# Exploring a nanobody interface with an FeoA-like domain

The target is a bacterial ferrous iron transporter FeoA-like domain-containing protein.

Target sequence: MNRAAIAAISLDQLPNHQWATVLEVSRPEEAEVRDLVLRLTEIGFVPGEMVRIVATGVPNREPLAVRLGHTTFALRRHEAALVRVLPGATHHG

Starting nanobody, numbered sequentially: QVQLVESGGGVVQPGRSLRLSCAASGSTSSLNTMGWYRQAPGKQRELVASIRIGDSKTNYADSVKGRFTISRDNSKNTMYLQMNSLKPEDTAVYYCYAVQFPSDSPSIPPAYEYWGQGTQVTVSS

This is the structural model for those sequences.
């Protein structure tokens, strides 16, 4: 892959099977979303963590099966959209 | 739980073909995706091909496009990888792989990944 232009994207936009590094989980103002943000952080979506989408559901590419460390989680698209990532991870695994 | 058992590996000359099979057994009704990874000596495991069960959408690594074909027989819970025009760089252990989605739950639930034990493919003259 040509790495001439690497920009942060939300996790739901990450192509399948491409590694990425978590930059942050968004901090929205709404209380319902704040509980979701806390859950994402609690299960391990923290800066520096490596992620990859290993499978997606039909028809709407939902849920996303996201490998995070040694565990894979099923995220709905709106949950994944809260996680900002940098594609083109430097570690393999 | 799901068990995956590969077969069909072997030693072949360049330009020849092999067909790998992967039989899935156990709690297979919620499998989302099956596929093949490979790992050559000294290299990291890489995706070769996958097929999404719900709509049969396929995905291939660039290095195998046009030469390999993944397919599935729903009646037997068996997945196949037809490998044509084999090259020495295709030499690797090939692993059957599957992803199972959970039933819905109130929190972000785990998804499950399953791996076979691997089958050796060797392409040499």
């Amino acid at each position: 892959m040509n790495r001439a232009a690497i920009a942060a994207i939300s996790l739901d936009q990450l192509p399948n099977h491409q590694w990425a590094t978590v930059l942050e989980v968004s901090r929205p103002e709404e209380a319902e979303v704040r509980d979701l943000v806390l859950r994402l952080t609690e299960i391990g979506f923290v800066p520096g963590e490596m992620v990859r989408i290993v499978a997606t559901g039909v028809p709407n590419r939902e849920p996303l099966a996201v490998r995070l460390g040694h565990t894979t989680f099923a995220l709905r698209r709106h949950e994944a959209a809260l996680v900002r990532v940098l594609p083109g991870a430097t570690h393999h695994g | 739980q799901v068990q995956l058992v590969e077969s069909g590996g072997g030693v072949v000359q360049p330009g020849r073909s092999l067909r790998l099979s992967c039989a899935a057994s156990g709690s297979t009704s919620s499998l989302n995706t099956m596929g093949w990874y490979r790992q050559a000596p000294g290299k990291q495991r890489e995706l070769v091909a996958s097929i999404r069960i719900g709509d049969s959408k396929t995905n291939y690594a660039d290095s195998v496009k046009g030469r390999f074909t993944i397919s599935r027989d729903n009646s037997k819970n068996t997945m196949y990888l037809q490998m044509n025009s084999l090259k020495p760089e295709d030499t690797a252990v090939y692993y059957c792989y599957a992803v199972q989605f959970p039933s819905d739950s109130p929190s972000i639930p785990p998804a499950y990944e399953y791996w076979g034990q691997g089958t050796q493919v060797t392409v040499s003259s």

All structures and binding changes here are computed predictions, not measurements.

## Trial 1: V99I

The nanobody's V99, in CDR3, rests against target A55. What does a slightly larger side chain do?

Prediction: V99I ranks better and becomes the current lead. I99 keeps that contact, and nanobody F101 trades target G57 for A74. The extra carbon may fill the space more snugly.

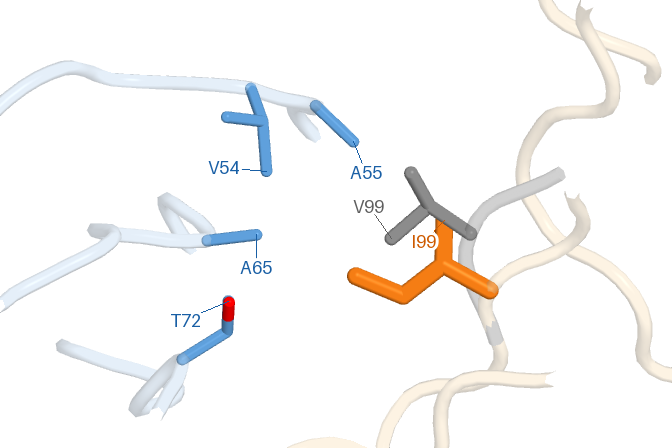
V99I, with the old side chain gray, the new one orange and target V54, A55, A65 and T72 blue. Each close-up shows one of several predicted models, with close polar atoms joined by dashes; the text counts only contacts that most of the models share.

## Trial 2: R52Q/F101W/P109Y

In CDR2, R52 hydrogen-bonds to target T56 and touches V58. In CDR3, F101 covers target A55, T56, P63, A65 and A74, while P109 packs and pairs backbones with A74. What if all three change?

Prediction: The rank barely moves, and the current lead stays. W101 covers the same patch, Q52 loses the bond to the target backbone, and Y109 keeps its backbone pairing but not its packing. Individual effects could be cancelling.

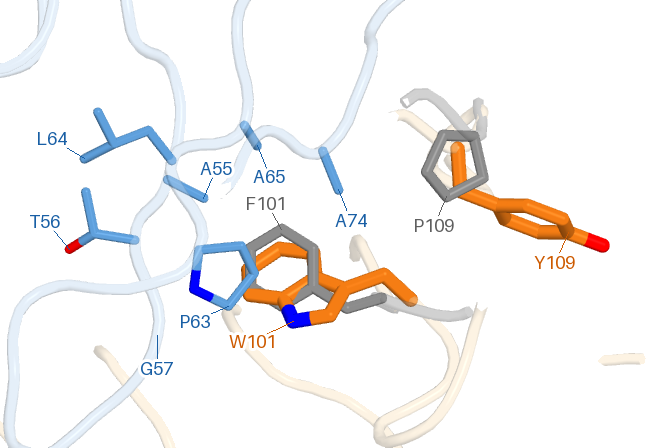
F101W and P109Y beside target A55, T56, P63, A65 and A74.

## Trial 3: R52N

Nanobody R52 bonds to both the backbone and side chain of target T56. Does its length or charge matter?

Prediction: R52N ranks about level and is not adopted. N52 keeps only the bond to the backbone, suggesting that a short, neutral hydrogen-bond donor suffices.

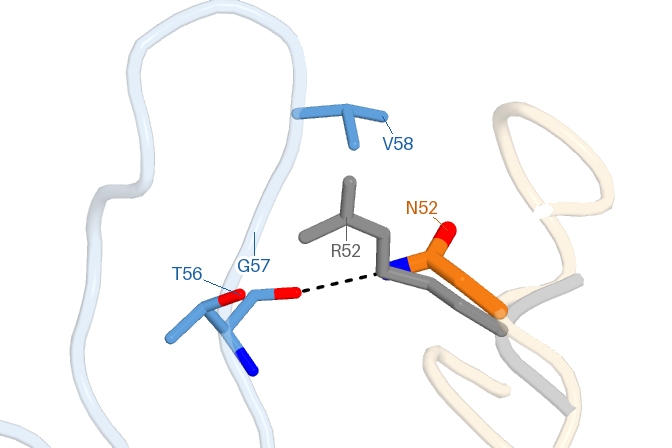
R52N near target T56, G57 and V58.

## Trial 4: A111Y

In CDR3, A111 lies against target T72, their backbones hydrogen-bonded. How does an aromatic ring fare here?

Prediction: A111Y ranks far lower and is dropped. No reliable binding pose emerges, so its contacts are unknown. The ring may be too bulky where the backbones meet.

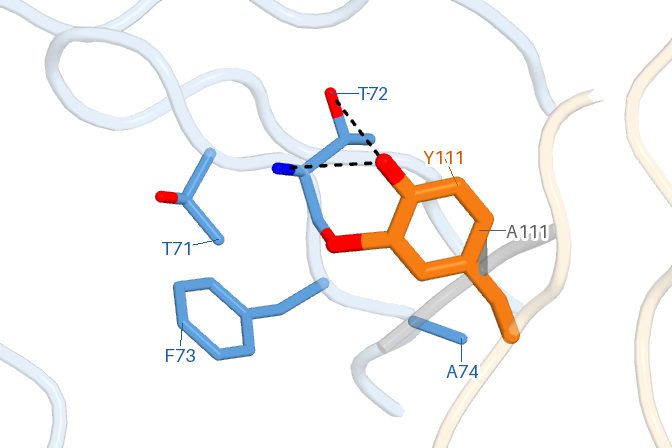
A111Y with target T71, T72, F73 and A74.

## Trial 5: P106G

CDR3's P106 makes no consistent contact with the target. What happens with flexible glycine?

Prediction: P106G is predicted to improve binding and joins the current lead. G106 only grazes target R76, so contacts explain little. Removing proline's constraint may let the loop settle more comfortably.

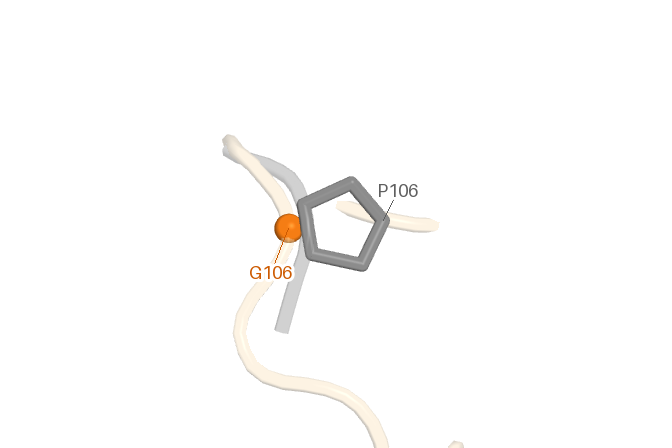
P106G, with no target residue close enough to draw.

## Trial 6: T33D/I99L/G106S

T33 in CDR1 brushes target A55, nanobody I99 packs against it, and G106 grazes target R76. How do three substitutions fare together?

Prediction: The trio outperforms in silico and becomes the current lead. D33 sits against target A55, L99 reaches both A55 and A65, and S106 has no steady partner. Broader packing may help, but no single substitution can be credited.

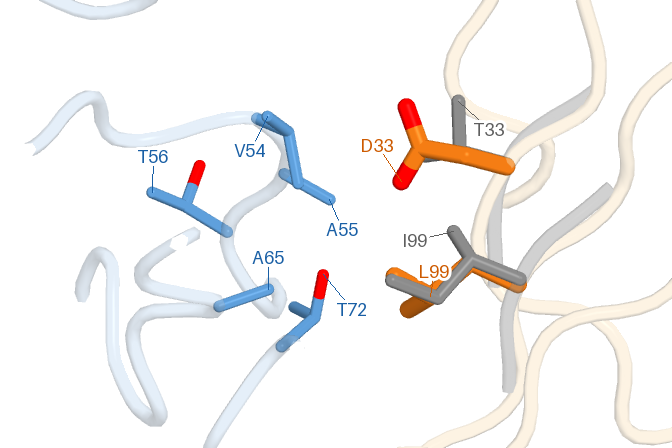
I99L and T33D near target V54, A55, T56 and A65.

## Trial 7: D33T/S106G/P109Y

Nanobody D33 touches target A55, S106 has no regular contact, and P109 sits on target A74. What do two reversions plus a tyrosine bring?

Prediction: This combination ranks worse and is set aside. Y109 holds onto target A74, but neighboring I108 loses target I43 and L75. A disturbed hydrophobic contact could be responsible, though the substitution behind it is unclear.

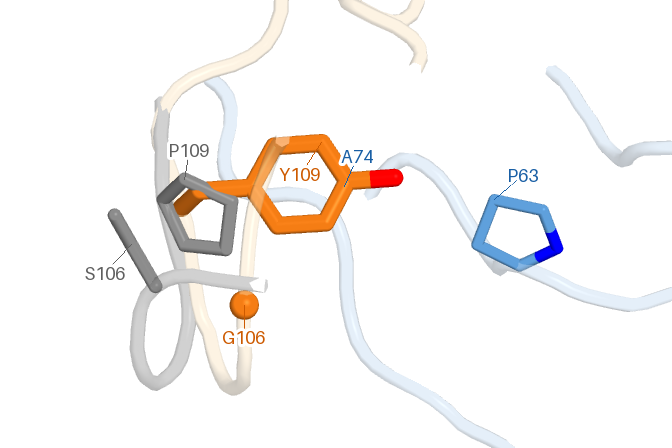
P109Y and S106G with target P63 and A74.

## Trial 8: P109Y

Nanobody P109 both packs on target A74 and bonds to its backbone. What does tyrosine do alone?

Prediction: P109Y is predicted to impair binding, so proline stays. The backbone bond survives, but the packing goes, as does nanobody S107's bond to target R39. The large ring may fit this stretch poorly.

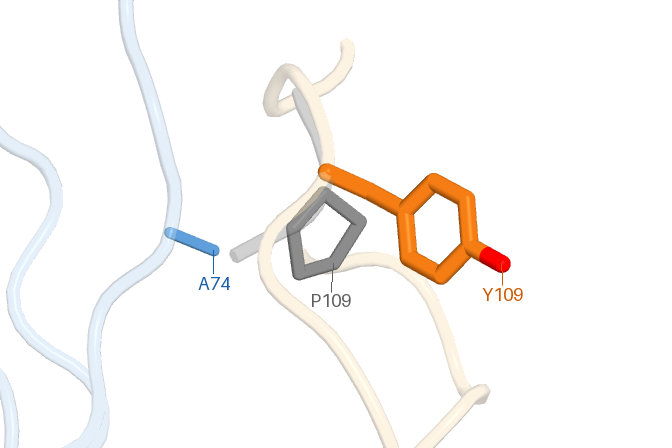
P109Y beside target A74.

## Trial 9: S106G

Nanobody S106 has no steady target partner. Does it differ from glycine?

Prediction: The two rank alike, and serine remains. G106 finds no partner either, suggesting that the earlier gain here came from removing proline.

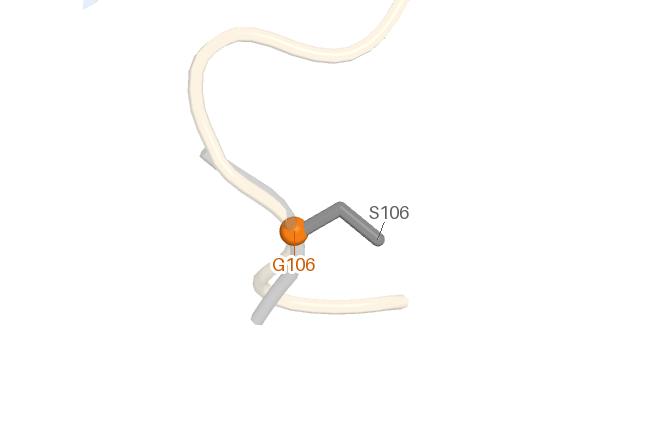
S106G, with no target residue near enough to show.

## Trial 10: E113W

CDR3's E113 forms a salt bridge with target R67, and packs and hydrogen-bonds with T72. What if a large aromatic replaces it?

Prediction: E113W underperforms in silico and is discarded. W113 keeps target T72 and reaches V54, but the salt bridge disappears, along with packing by nanobody D33 and L99. The added surface apparently cannot repay those losses.

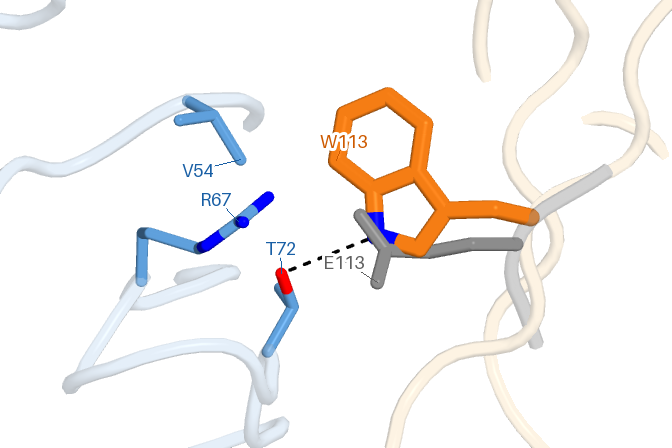
E113W among target V54, R67 and T72.

## Trial 11: R52E

Nanobody R52 hydrogen-bonds to target T56 and leans on V58. What does reversing its charge do?

Prediction: Glutamate ranks lower, and arginine stays. E52 still touches target V58 but loses both bonds to T56. Unlike arginine, glutamine and asparagine, its charged side chain cannot donate a hydrogen bond, which may explain the difference.

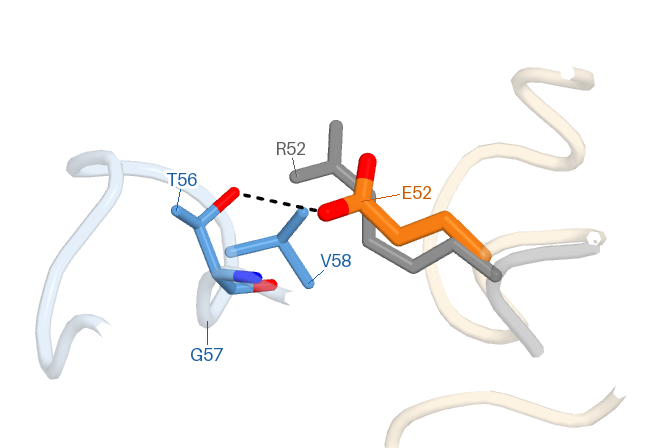
R52E next to target T56, G57 and V58.

## Trial 12: D55I

The nanobody's D55, in CDR2, only skims target V58. How does a hydrophobic replacement fare?

Prediction: D55I is predicted to diminish binding sharply and is not kept. I55 does pack on target V58, so the contacts do not explain the drop. Aspartate may support the shape of the CDR2 turn.

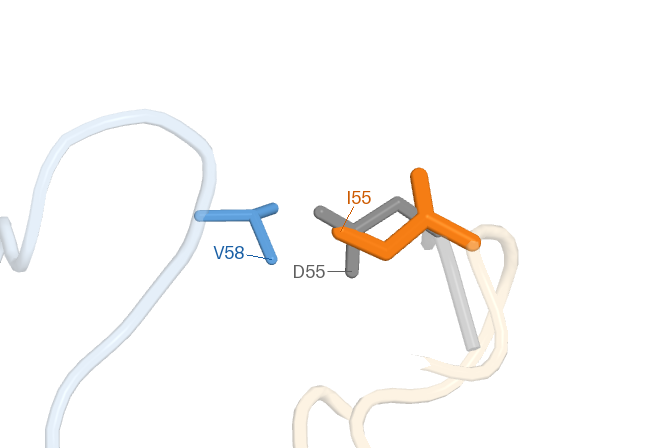
D55I near target V58, with the old nanobody overlaid on the new pose.

## Trial 13: D55L

Nanobody D55 makes that same glancing contact with target V58. Does leucine, which branches farther from the backbone, behave differently?

Prediction: D55L also ranks far worse and is dropped. L55 packs on target V58, while nanobody R52 loses its bond to the T56 backbone. With both hydrophobic shapes penalized, aspartate's small size or polarity probably matters.

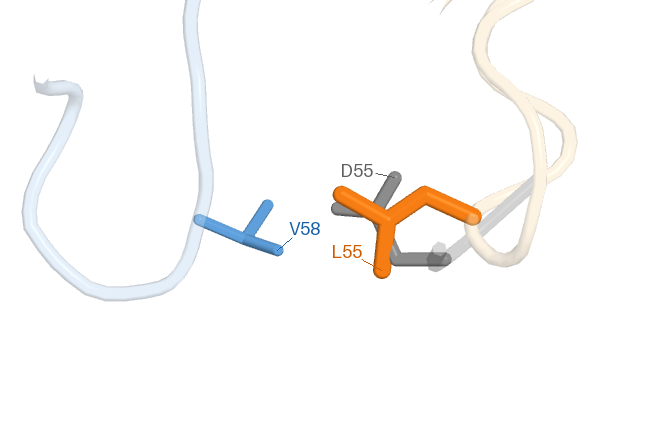
D55L beside target V58.

## Trial 14: D33T/L99V/P109Y

Nanobody D33 and L99 share target A55, L99 also meets A65, and P109 lies on A74. What if two starting residues return alongside tyrosine?

Prediction: The set ranks lower, leaving the current lead in place. V99 touches target V54 and A55 but misses A65, T33 only brushes A55, and Y109 retains A74. Shorter reach may contribute, though P109Y alone already carries a penalty.

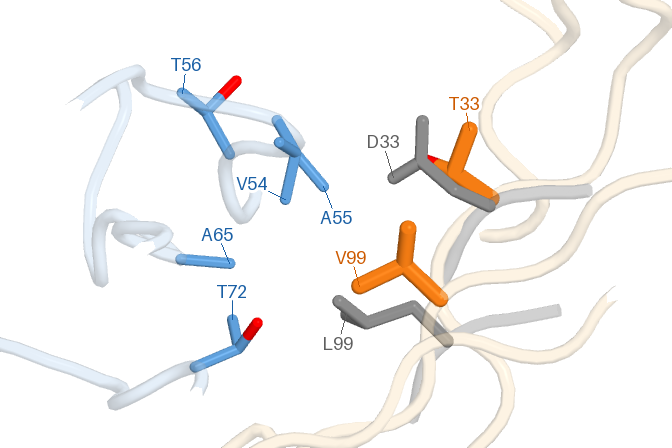
L99V and D33T near target V54, A55, T56 and A65.

## Trial 15: A111P

Nanobody A111 pairs backbones with target T72. What does a compact, rigid proline do?

Prediction: A111P is predicted to impair binding, so alanine remains. P111 packs on target T72 and F73, but the backbone bond is gone. Proline has no amide hydrogen to donate, a likely cause.

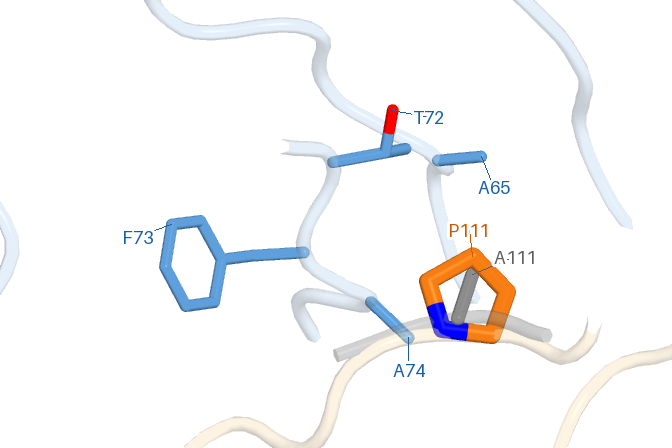
A111P with target A65, T72, F73 and A74.

## Trial 16: D33T

Nanobody D33 rests on target A55. What does restoring only this threonine do?

Prediction: The rank is essentially unchanged, and D33 stays. T33 makes lighter contact at little apparent cost. Since reverting position 106 was also neutral, I99L is the likeliest source of trial 6's gain, though it was never tested alone.

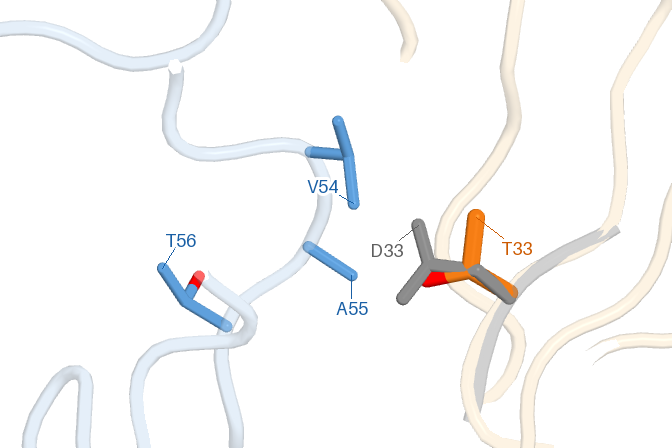
D33T beside target V54, A55 and T56.

## Trial 17: P109Q

Nanobody P109 packs and pairs with target A74. How does a flexible, polar side chain compare?

Prediction: P109Q performs about the same in silico and is not adopted. Q109 keeps the backbone bond. Like tyrosine in trial 8, it loses the A74 packing and nanobody S107's bond to target R39, so those losses alone cannot explain tyrosine's penalty. Bulk may be the difference.

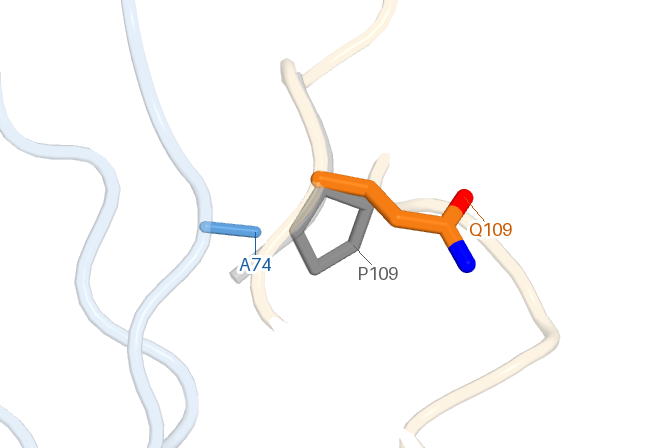
P109Q beside target A74.

## Trial 18: S107K

CDR3's S107 hydrogen-bonds through its backbone to target R39. What does a long, positive side chain change?

Prediction: S107K ranks level with the current lead, which stands. K107 keeps the same bond, probably because it does not depend on the side chain.

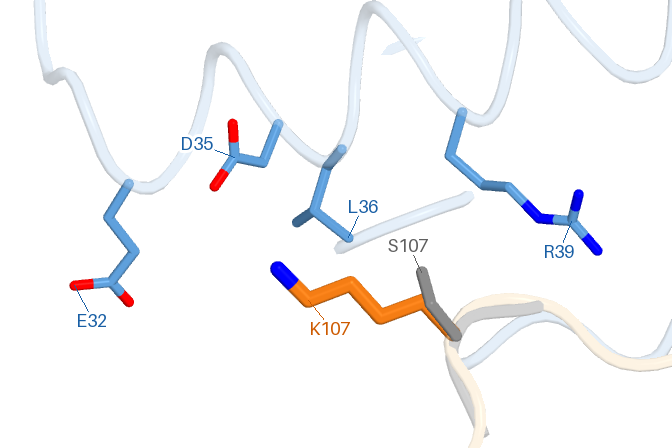
S107K near target E32, D35, L36 and R39.

## What this target wants from a binder

The best design comes from trial 6. It carries T33D/V99L/P106S relative to the start and ranks far higher, with a confidently predicted interface.

Final nanobody: QVQLVESGGGVVQPGRSLRLSCAASGSTSSLNDMGWYRQAPGKQRELVASIRIGDSKTNYADSVKGRFTISRDNSKNTMYLQMNSLKPEDTAVYYCYALQFPSDSSSIPPAYEYWGQGTQVTVSS

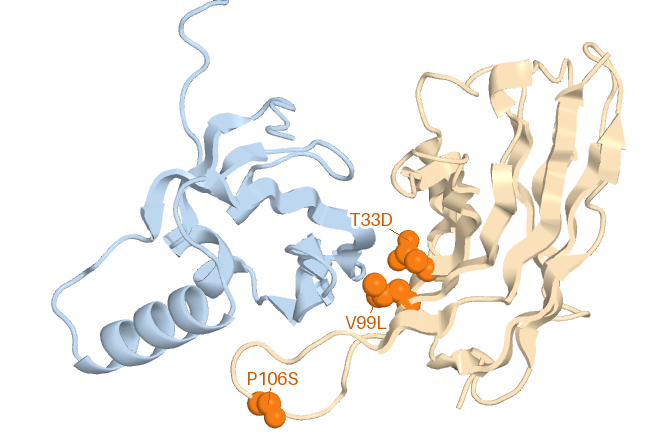
The final complex, with the target pale blue, the nanobody pale orange and side chains that differ from the start as orange spheres.

The predictions favor a CDR3 that pairs with the target's exposed strand, joining nanobody P109 to target A74 and A111 to T72. Position 111 does best as alanine, without tyrosine's bulk or proline's missing amide hydrogen. Position 109 accepts proline or glutamine more readily than tyrosine.

Hydrophobic side chains surround this pairing. Nanobody L99 covers target A55 and A65, and aromatic F101 spreads over the patch around P63 and A65. Nanobody I108, never varied, nestles among target L36, L40, I43, F73 and L75. Nearby, the loop prefers glycine or serine to proline at 106 and tolerates lysine at 107.

On the polar side, the predictions favor keeping nanobody E113 opposite target R67, a hydrogen-bond donor at nanobody position 52 facing target T56, and aspartate at nanobody position 55. They argue against glutamate at 52 and against trading D55 or E113 for hydrophobic bulk, even when that adds packing.